The target is adenylate kinase from an unclassified member of the Bacteroidota.

Target sequence: MLNIIMFGPPGSGKGTQSKKITEQFGFKHLSTGDMLRFEMDQKTELGEKIRTGMDNGEYVSDKLAIQLIKKSIQKNRDKEGFVFDGFPRTKDQAKALDILLEEMHYDISILLALKVPESVLIKRLNERAKISGRGEDQGVEVIKKRLGIYNSKTKPVMDYYKAKNKLRLISGVGSVDDIFYHIHEEIVSLKIK

Starting minibinder sequence: EEYEEIEMMFLMLLDQDLEEEEWRQLFELYERLEEEGTEEAFEEFREVVERLFRKYFMGEEQQ

Computed backbone of the complex, before any changes:
Amino acid sequence: MLNIIMFGPPGSGKGTQSKKITEQFGFKHLSTGDMLRFEMDQKTELGEKIRTGMDNGEYVSDKLAIQLIKKSIQKNRDKEGFVFDGFPRTKDQAKALDILLEEMHYDISILLALKVPESVLIKRLNERAKISGRGEDQGVEVIKKRLGIYNSKTKPVMDYYKAKNKLRLISGVGSVDDIFYHIHEEIVSLKIK
Amino acid sequence: EEYEEIEMMFLMLLDQDLEEEEWRQLFELYERLEEEGTEEAFEEFREVVERLFRKYFMGEEQQ
Repeated sequence: MLNIIMFGPPGSGKGTQSKKITEQFGFKHLSTGDMLRFEMDQKTELGEKIRTGMDNGEYVSDKLAIQLIKKSIQKNRDKEGFVFDGFPRTKDQAKALDILLEEMHYDISILLALKVPESVLIKRLNERAKISGRGEDQGVEVIKKRLGIYNSKTKPVMDYYKAKNKLRLISGVGSVDDIFYHIHEEIVSLKIK
Repeated sequence: EEYEEIEMMFLMLLDQDLEEEEWRQLFELYERLEEEGTEEAFEEFREVVERLFRKYFMGEEQQ
């Protein structure tokens, strides 16, 4: 069982690479957004509880995210591993994830972080979305704020896993296949151990 | 403390492709909350976070 955290700022190609991992290695992609939308769309017992709670002023908190993750892991025990996407995003969330996995007799195998220069991210995000209301500078400022918050929140998470010898930086520049080649090599290396 | 409870929802929104105006509103209120720290600033931020969260994750359109 391999459990991988995929990190990458907006525009890094993280989603594309996560999909390739799931297809090549038989992993399950665990996106908190996707898991929540699934519960809402299927009107599951958990989904209805979340909707009712929010109507009464409750929030979708770290505790609820852990419940979604736990349910999804239990439902997908036949998978060769998991790719965590969108969680953790803070050090407290990383600790909570480690506690959950330890209770299930799993752990995080590695955090793979896509590294992409800010200028490349800005270009990709501008091309992907029309962020212009009155010019390119307005779109760029929004993108920079989004990236700044991402970086400030994720730095402590990367430091947390680096201290455990579980951090790998992978260039997110190049073709999808070139980037995936390096990801593939990291995952194969973990399976040999 | 209340910010910590809504932080997960805010972080989930950061992973979405919001509209430019939605980003502007979200970040304006986030920055105001950080600068002022008032209950009023928090409530305005919370209301926007909840509205956008319902739109993007719960299939709801807000008026």

All structures and outcomes described here are computed predictions, not laboratory measurements.

## Step 1: F42N

The substitution F42N, in binder helix 3, leaves predicted affinity about the same. The phenylalanine only grazes target Y59, so there is probably little to lose when asparagine makes no lasting contact. The starting design remains the template, the best design so far, on which each new variant is built and against which it is compared.

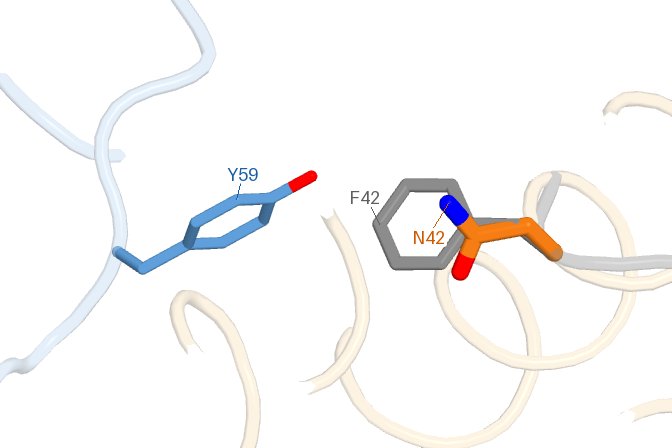
F42N beside target Y59, with the old side chain in gray, the new one in orange and the target in blue. The close-ups each come from a single predicted structure, whose polar contacts are dashed; only those that persist from model to model count as bonds in the text.

## Step 2: Y3W+F53L

Y3W+F53L, in helices 1 and 3, ranks worse than the template. Binder F53 rests against target L36, M54 and V60, a hydrophobic patch of which the smaller leucine reaches only M54. At position 3, tryptophan gives up a marginal contact with target K153. Poorer coverage of the patch is the likelier cause, although the pair does not separate the two effects.

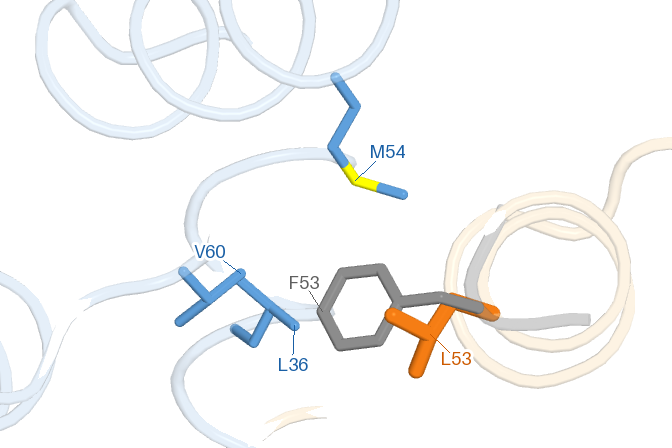
F53L with target L36, M54 and V60.

## Step 3: F53D

With F53D alone, predicted affinity falls sharply. The variant cannot be placed on the target with confidence, so its contacts are unknown. Aspartate would put a charge where the ring meets target L36, M54 and V60, and these nonpolar side chains presumably cannot compensate for stripping water from a carboxylate.

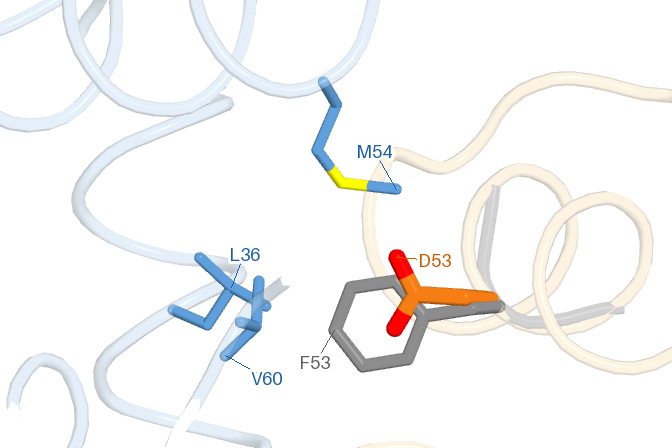
F53D laid onto the template's pose, with target L36, M54 and V60.

## Step 4: E31W

E31W, in helix 2, ranks level with the template and is not kept. A salt bridge to target K145 gives way to a glancing contact between tryptophan and the same lysine. The ion pair appears dispensable, as is common when water competes for both charges.

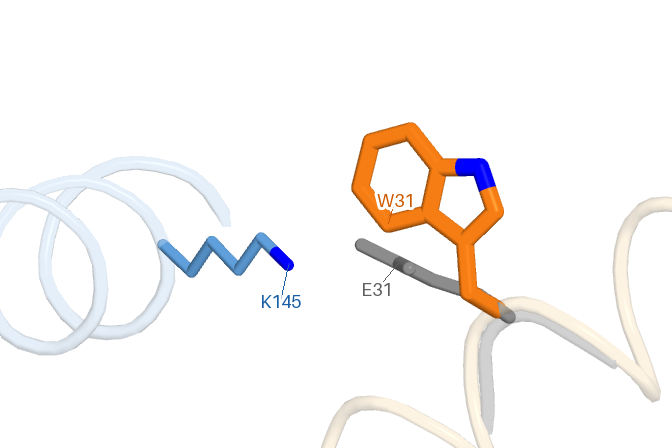
E31W beside target K145.

## Step 5: L11Q+Q16I

L11Q+Q16I is predicted to have little effect on binding, and the template stands. In helix 1, Q11 retains the leucine's contact with target K153, and also lies against target R89 and hydrogen bonds to its backbone. In the following loop, I16 preserves the hydrogen bond to target R146, which uses the binder's main chain and so needs no particular side chain. Gains may be offset elsewhere, since binder L14 loses target I149 and binder F53 loses target M54.

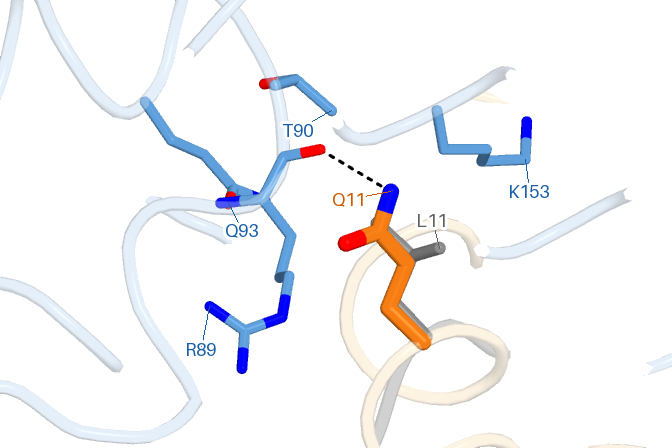
L11Q with target R89, T90, Q93 and K153.

## Step 6: F57L

Predicted affinity holds steady with F57L, at the end of helix 3, and the substitution is set aside. The ring lies against target G33, L36 and R37, whereas leucine only brushes these residues and M40. Close packing here is apparently not essential.

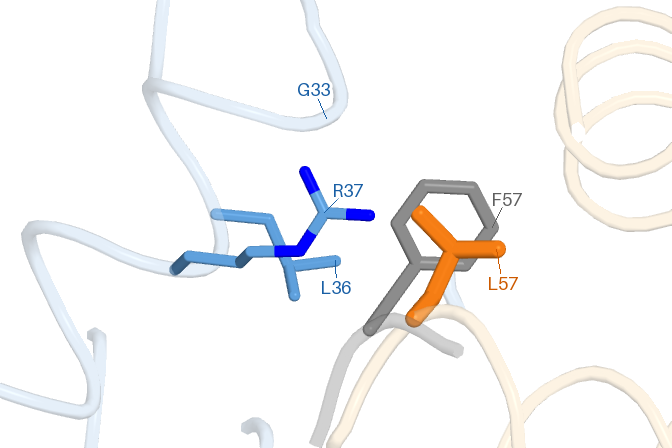
F57L with target G33, L36 and R37.

## Step 7: D17N+F42Q

D17N+F42Q ranks about the same, leaving the template unchanged. Binder D17, in the loop after helix 1, forms salt bridges with target R128 and R146; neutral asparagine loses both and keeps only a faint contact with R146. Q42, like N42 earlier, has no stable partner on the target. Even a double salt bridge seems to contribute little at this position.

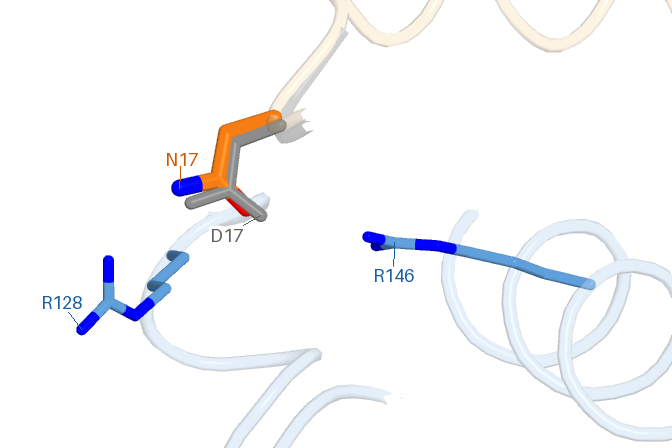
D17N with target R128 and R146.

## Step 8: D15Q+M58F

D15Q+M58F is predicted to weaken binding greatly. At the end of helix 1, glutamine exchanges the aspartate's salt bridge to target R89 for contact with target P10. In the loop after helix 3, phenylalanine keeps the methionine's contacts with target M40 and M54, loses R51 and adds L36 and I50. Meanwhile, binder E50 and F53 both part from target M54. The lost charge, crowding by the rigid ring, or both could be responsible.

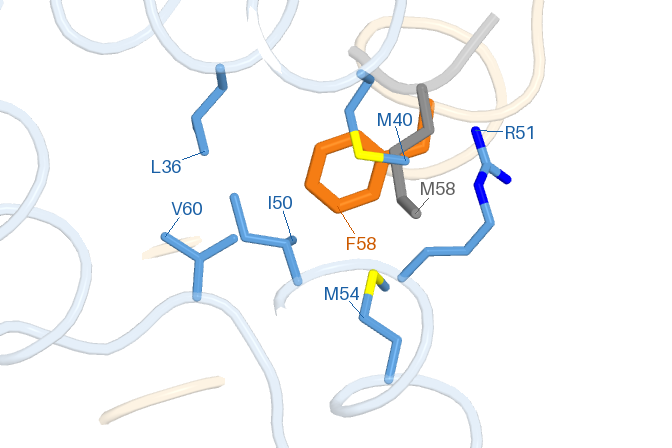
M58F among target L36, M40, I50, R51, M54 and V60.

## Step 9: E20Q

E20Q, early in helix 2, makes no appreciable difference to the ranking and is not adopted. Both side chains merely skim target Q138 and G139, with glutamine also approaching G135. So loose an association probably has little use for the charge.

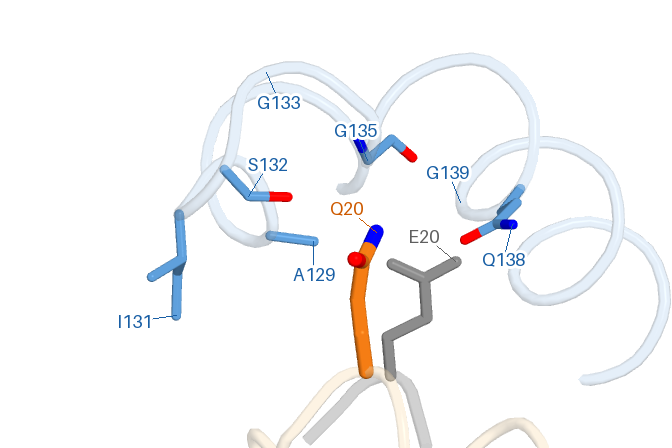
E20Q near the target segment that includes G135, Q138 and G139.

## Step 10: W23H+R24E

Predicted affinity rises with W23H+R24E, in helix 2. The smaller histidine maintains the tryptophan's contacts with target V142 and R146, while position 24 shifts from target Q138 to V142. Helix 1 gains as well: binder L11 now meets target R89, and binder L14 settles against target R146 and Y150.

Less bulk at position 23 may let the binder seat more closely, and glutamate may suit a target helix bearing K145 and R146 better than arginine does. Neither substitution is tested alone, so the credit belongs to the pair, which is carried forward in the new template.

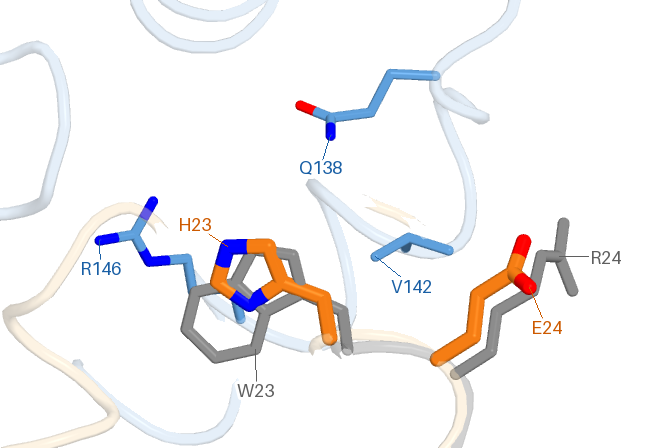
W23H+R24E with target Q138, V142 and R146.

## Step 11: L18G

L18G, in the loop between helices 1 and 2, ranks better than the new template. Neither leucine nor glycine makes a persistent contact with the target. Elsewhere, binder Y30 gains contact with target K153, and binder H23 loses target V142. These changes do not readily explain the result, though glycine's backbone freedom may help the helices adjust. The template now carries W23H+R24E+L18G.

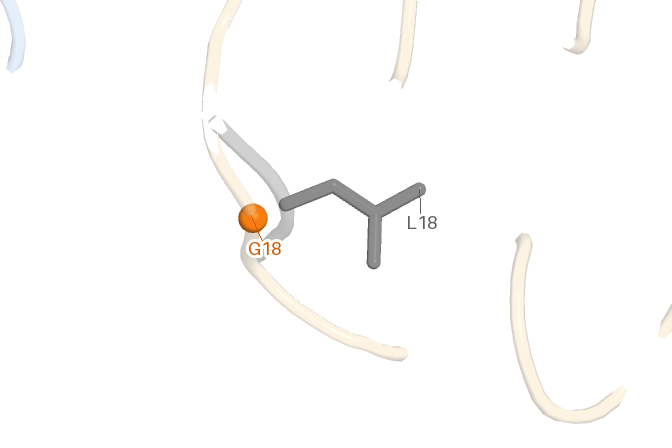
L18G, with no target residue near enough to be drawn.

## Step 12: M8F+F57I

M8F+F57I lowers predicted affinity. Binder M8, in helix 1, fits among target T32, V60, S61, A65 and F87; phenylalanine loses T32 and reaches Q93 instead. I57 makes only light contact with target L36, R37 and M40. Because a similar loosening is tolerated with F57L, suspicion falls on the rigid ring replacing the flexible methionine, although isoleucine need not behave like leucine.

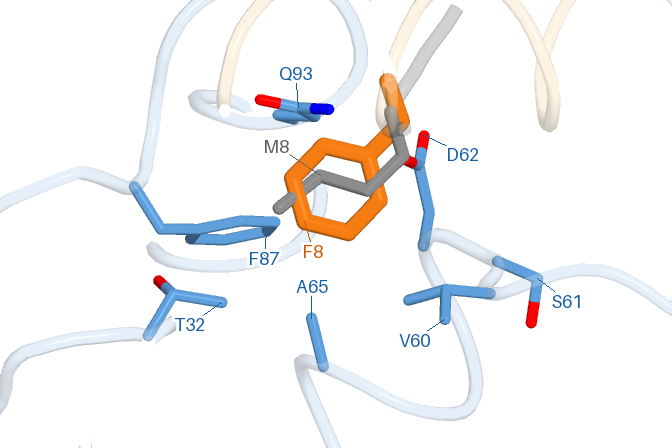
M8F among target T32, V60, S61, D62, A65, F87 and Q93.

## Step 13: I6V

The ranking hardly moves with I6V, in helix 1, and the template keeps isoleucine. Valine is one carbon smaller but still lies against target Y59, which seems to be enough. The salt bridge from binder E7 to target K153 disappears without evident cost.

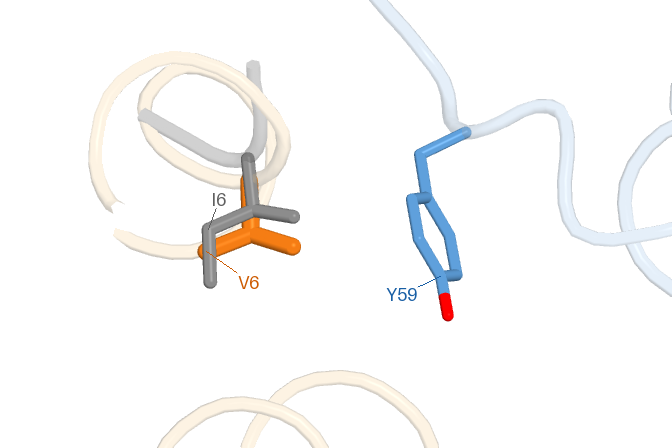
I6V beside target Y59.

## Step 14: F27W

F27W, in helix 2, ranks far worse. Binder F27 nestles among V142, K145, R146 and I149 on one target helix, where the hydrocarbon stems of lysine and arginine can extend a nonpolar surface. Tryptophan retains only R146 and I149, and across the interface binder M8 loses target T32 and S61. The larger ring probably fits poorly and displaces the binder as a whole.

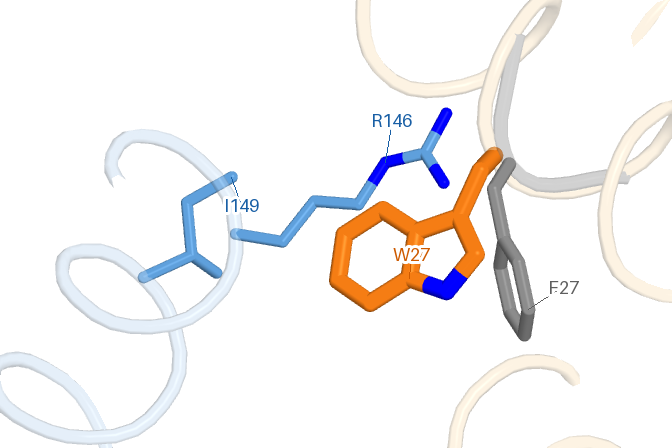
F27W with target R146 and I149, the old binder laid onto the new pose.

## Step 15: E60R

The charge reversal E60R, in the binder's tail, leaves predicted affinity essentially unchanged and is not retained. The salt bridge to target R51 is lost, and arginine finds no regular partner. A flexible tail can presumably turn away from a like charge, and new contacts between binder E50 and target Y59 may also compensate.

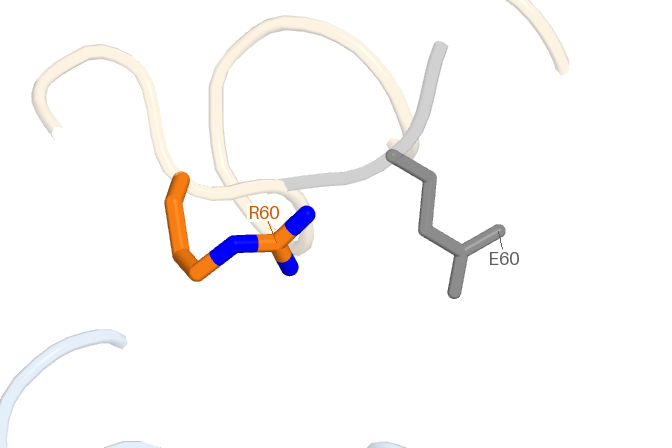
E60R, with the old binder laid onto the new pose and no target residue close enough to show.

## Step 16: M8F+E60M

M8F+E60M is predicted to weaken binding. Phenylalanine again touches target V60, S61, A65 and F87 but misses T32, while M60 gives up the salt bridge to target R51. Step 15 suggests that this bridge is expendable. M8F has now ranked worse with two different partners, which strengthens the inference that its pocket prefers methionine.

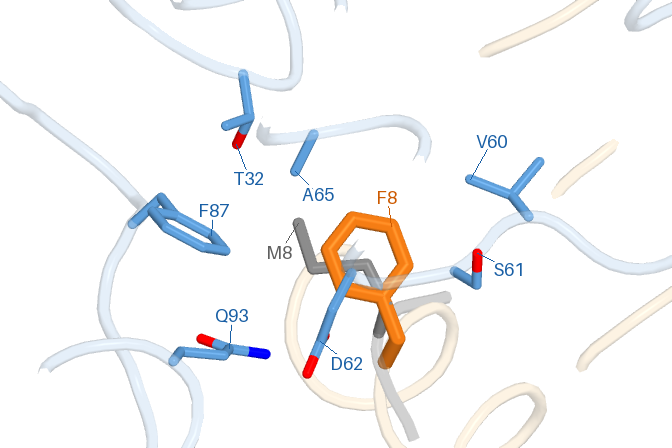
M8F with surrounding target residues, including T32, V60, S61, A65 and F87.

## Step 17: F27I+E60M

Predicted affinity falls steeply with F27I+E60M. Isoleucine keeps contact with target K145 and R146 but loses the hydrophobic V142 and I149, and M60 scarcely reaches target R51. Given the tolerance for E60R, position 27 is the probable cause. Together with step 14, this suggests a site matched to the size and flat shape of phenylalanine.

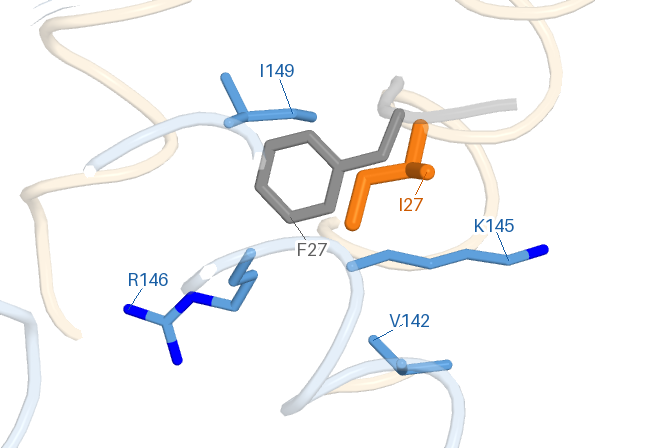
F27I with target V142, K145, R146 and I149.

## Step 18: L14F

L14F, near the end of helix 1, ranks far below the template. Phenylalanine preserves the leucine's contacts with target R146, I149 and Y150, keeps the backbone hydrogen bond to R146, and even adds target P10. The losses lie elsewhere: binder Y3 and D15 lose hydrogen bonds to target K153 and R146, respectively, and binder M8 loses target T32. The extra bulk seems to be accommodated at the expense of the wider interface.

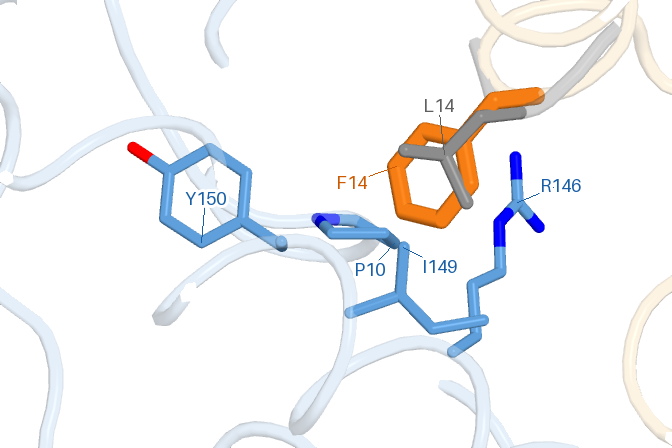
L14F with target P10, R146, I149 and Y150.

## The final design and what the target favors

The best design overall is the template from step 11, which carries L18G+W23H+R24E and ranks better than the start, with a confidently predicted interface.

Final sequence: EEYEEIEMMFLMLLDQDGEEEEHEQLFELYERLEEEGTEEAFEEFREVVERLFRKYFMGEEQQ

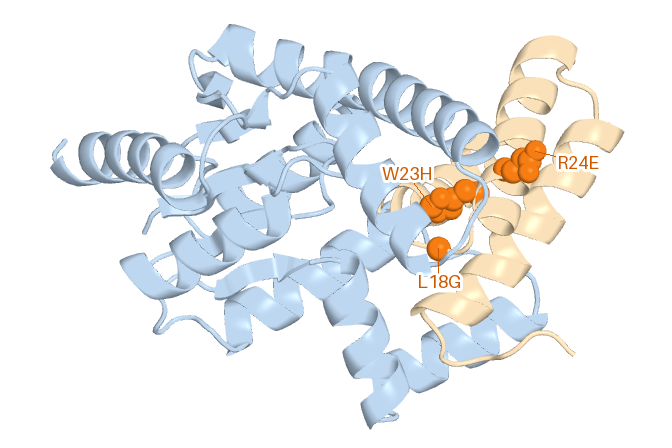
The final complex, with the target in pale blue, the binder in pale orange and the side chains that differ from the start as orange spheres.

The predictions favor a binder with closely fitted hydrophobic side chains on all three helices. Helix 1 supplies a flexible M8 to the pocket around target T32, V60 and F87, and a modestly sized L14 beside target R146, I149 and Y150. Helix 2 places F27 between target V142 and I149, and helix 3 lays F53 across target L36, M54 and V60. Single substitutions support positions 14, 27 and 53, while the case for position 8 rests on pairs. Around these anchors, the predictions favor H23 together with E24 near target V142 and R146, and glycine at binder loop position 18.

The changes to avoid, by the same predictions, are phenylalanine at binder position 8 or 14, a larger ring or a branched aliphatic side chain at 27, and a negative charge or probably a smaller side chain at 53. Binder D15, which pairs with target R89, and binder M58 are best retained, since replacing them together is very costly. Binder positions 6, 11, 16, 20, 42 and 57 each tolerate some change, as do the salt-bridging residues at 17, 31 and 60. Predicted affinity for this target appears to depend more on the size and shape of the hydrophobic anchors than on those ion pairs.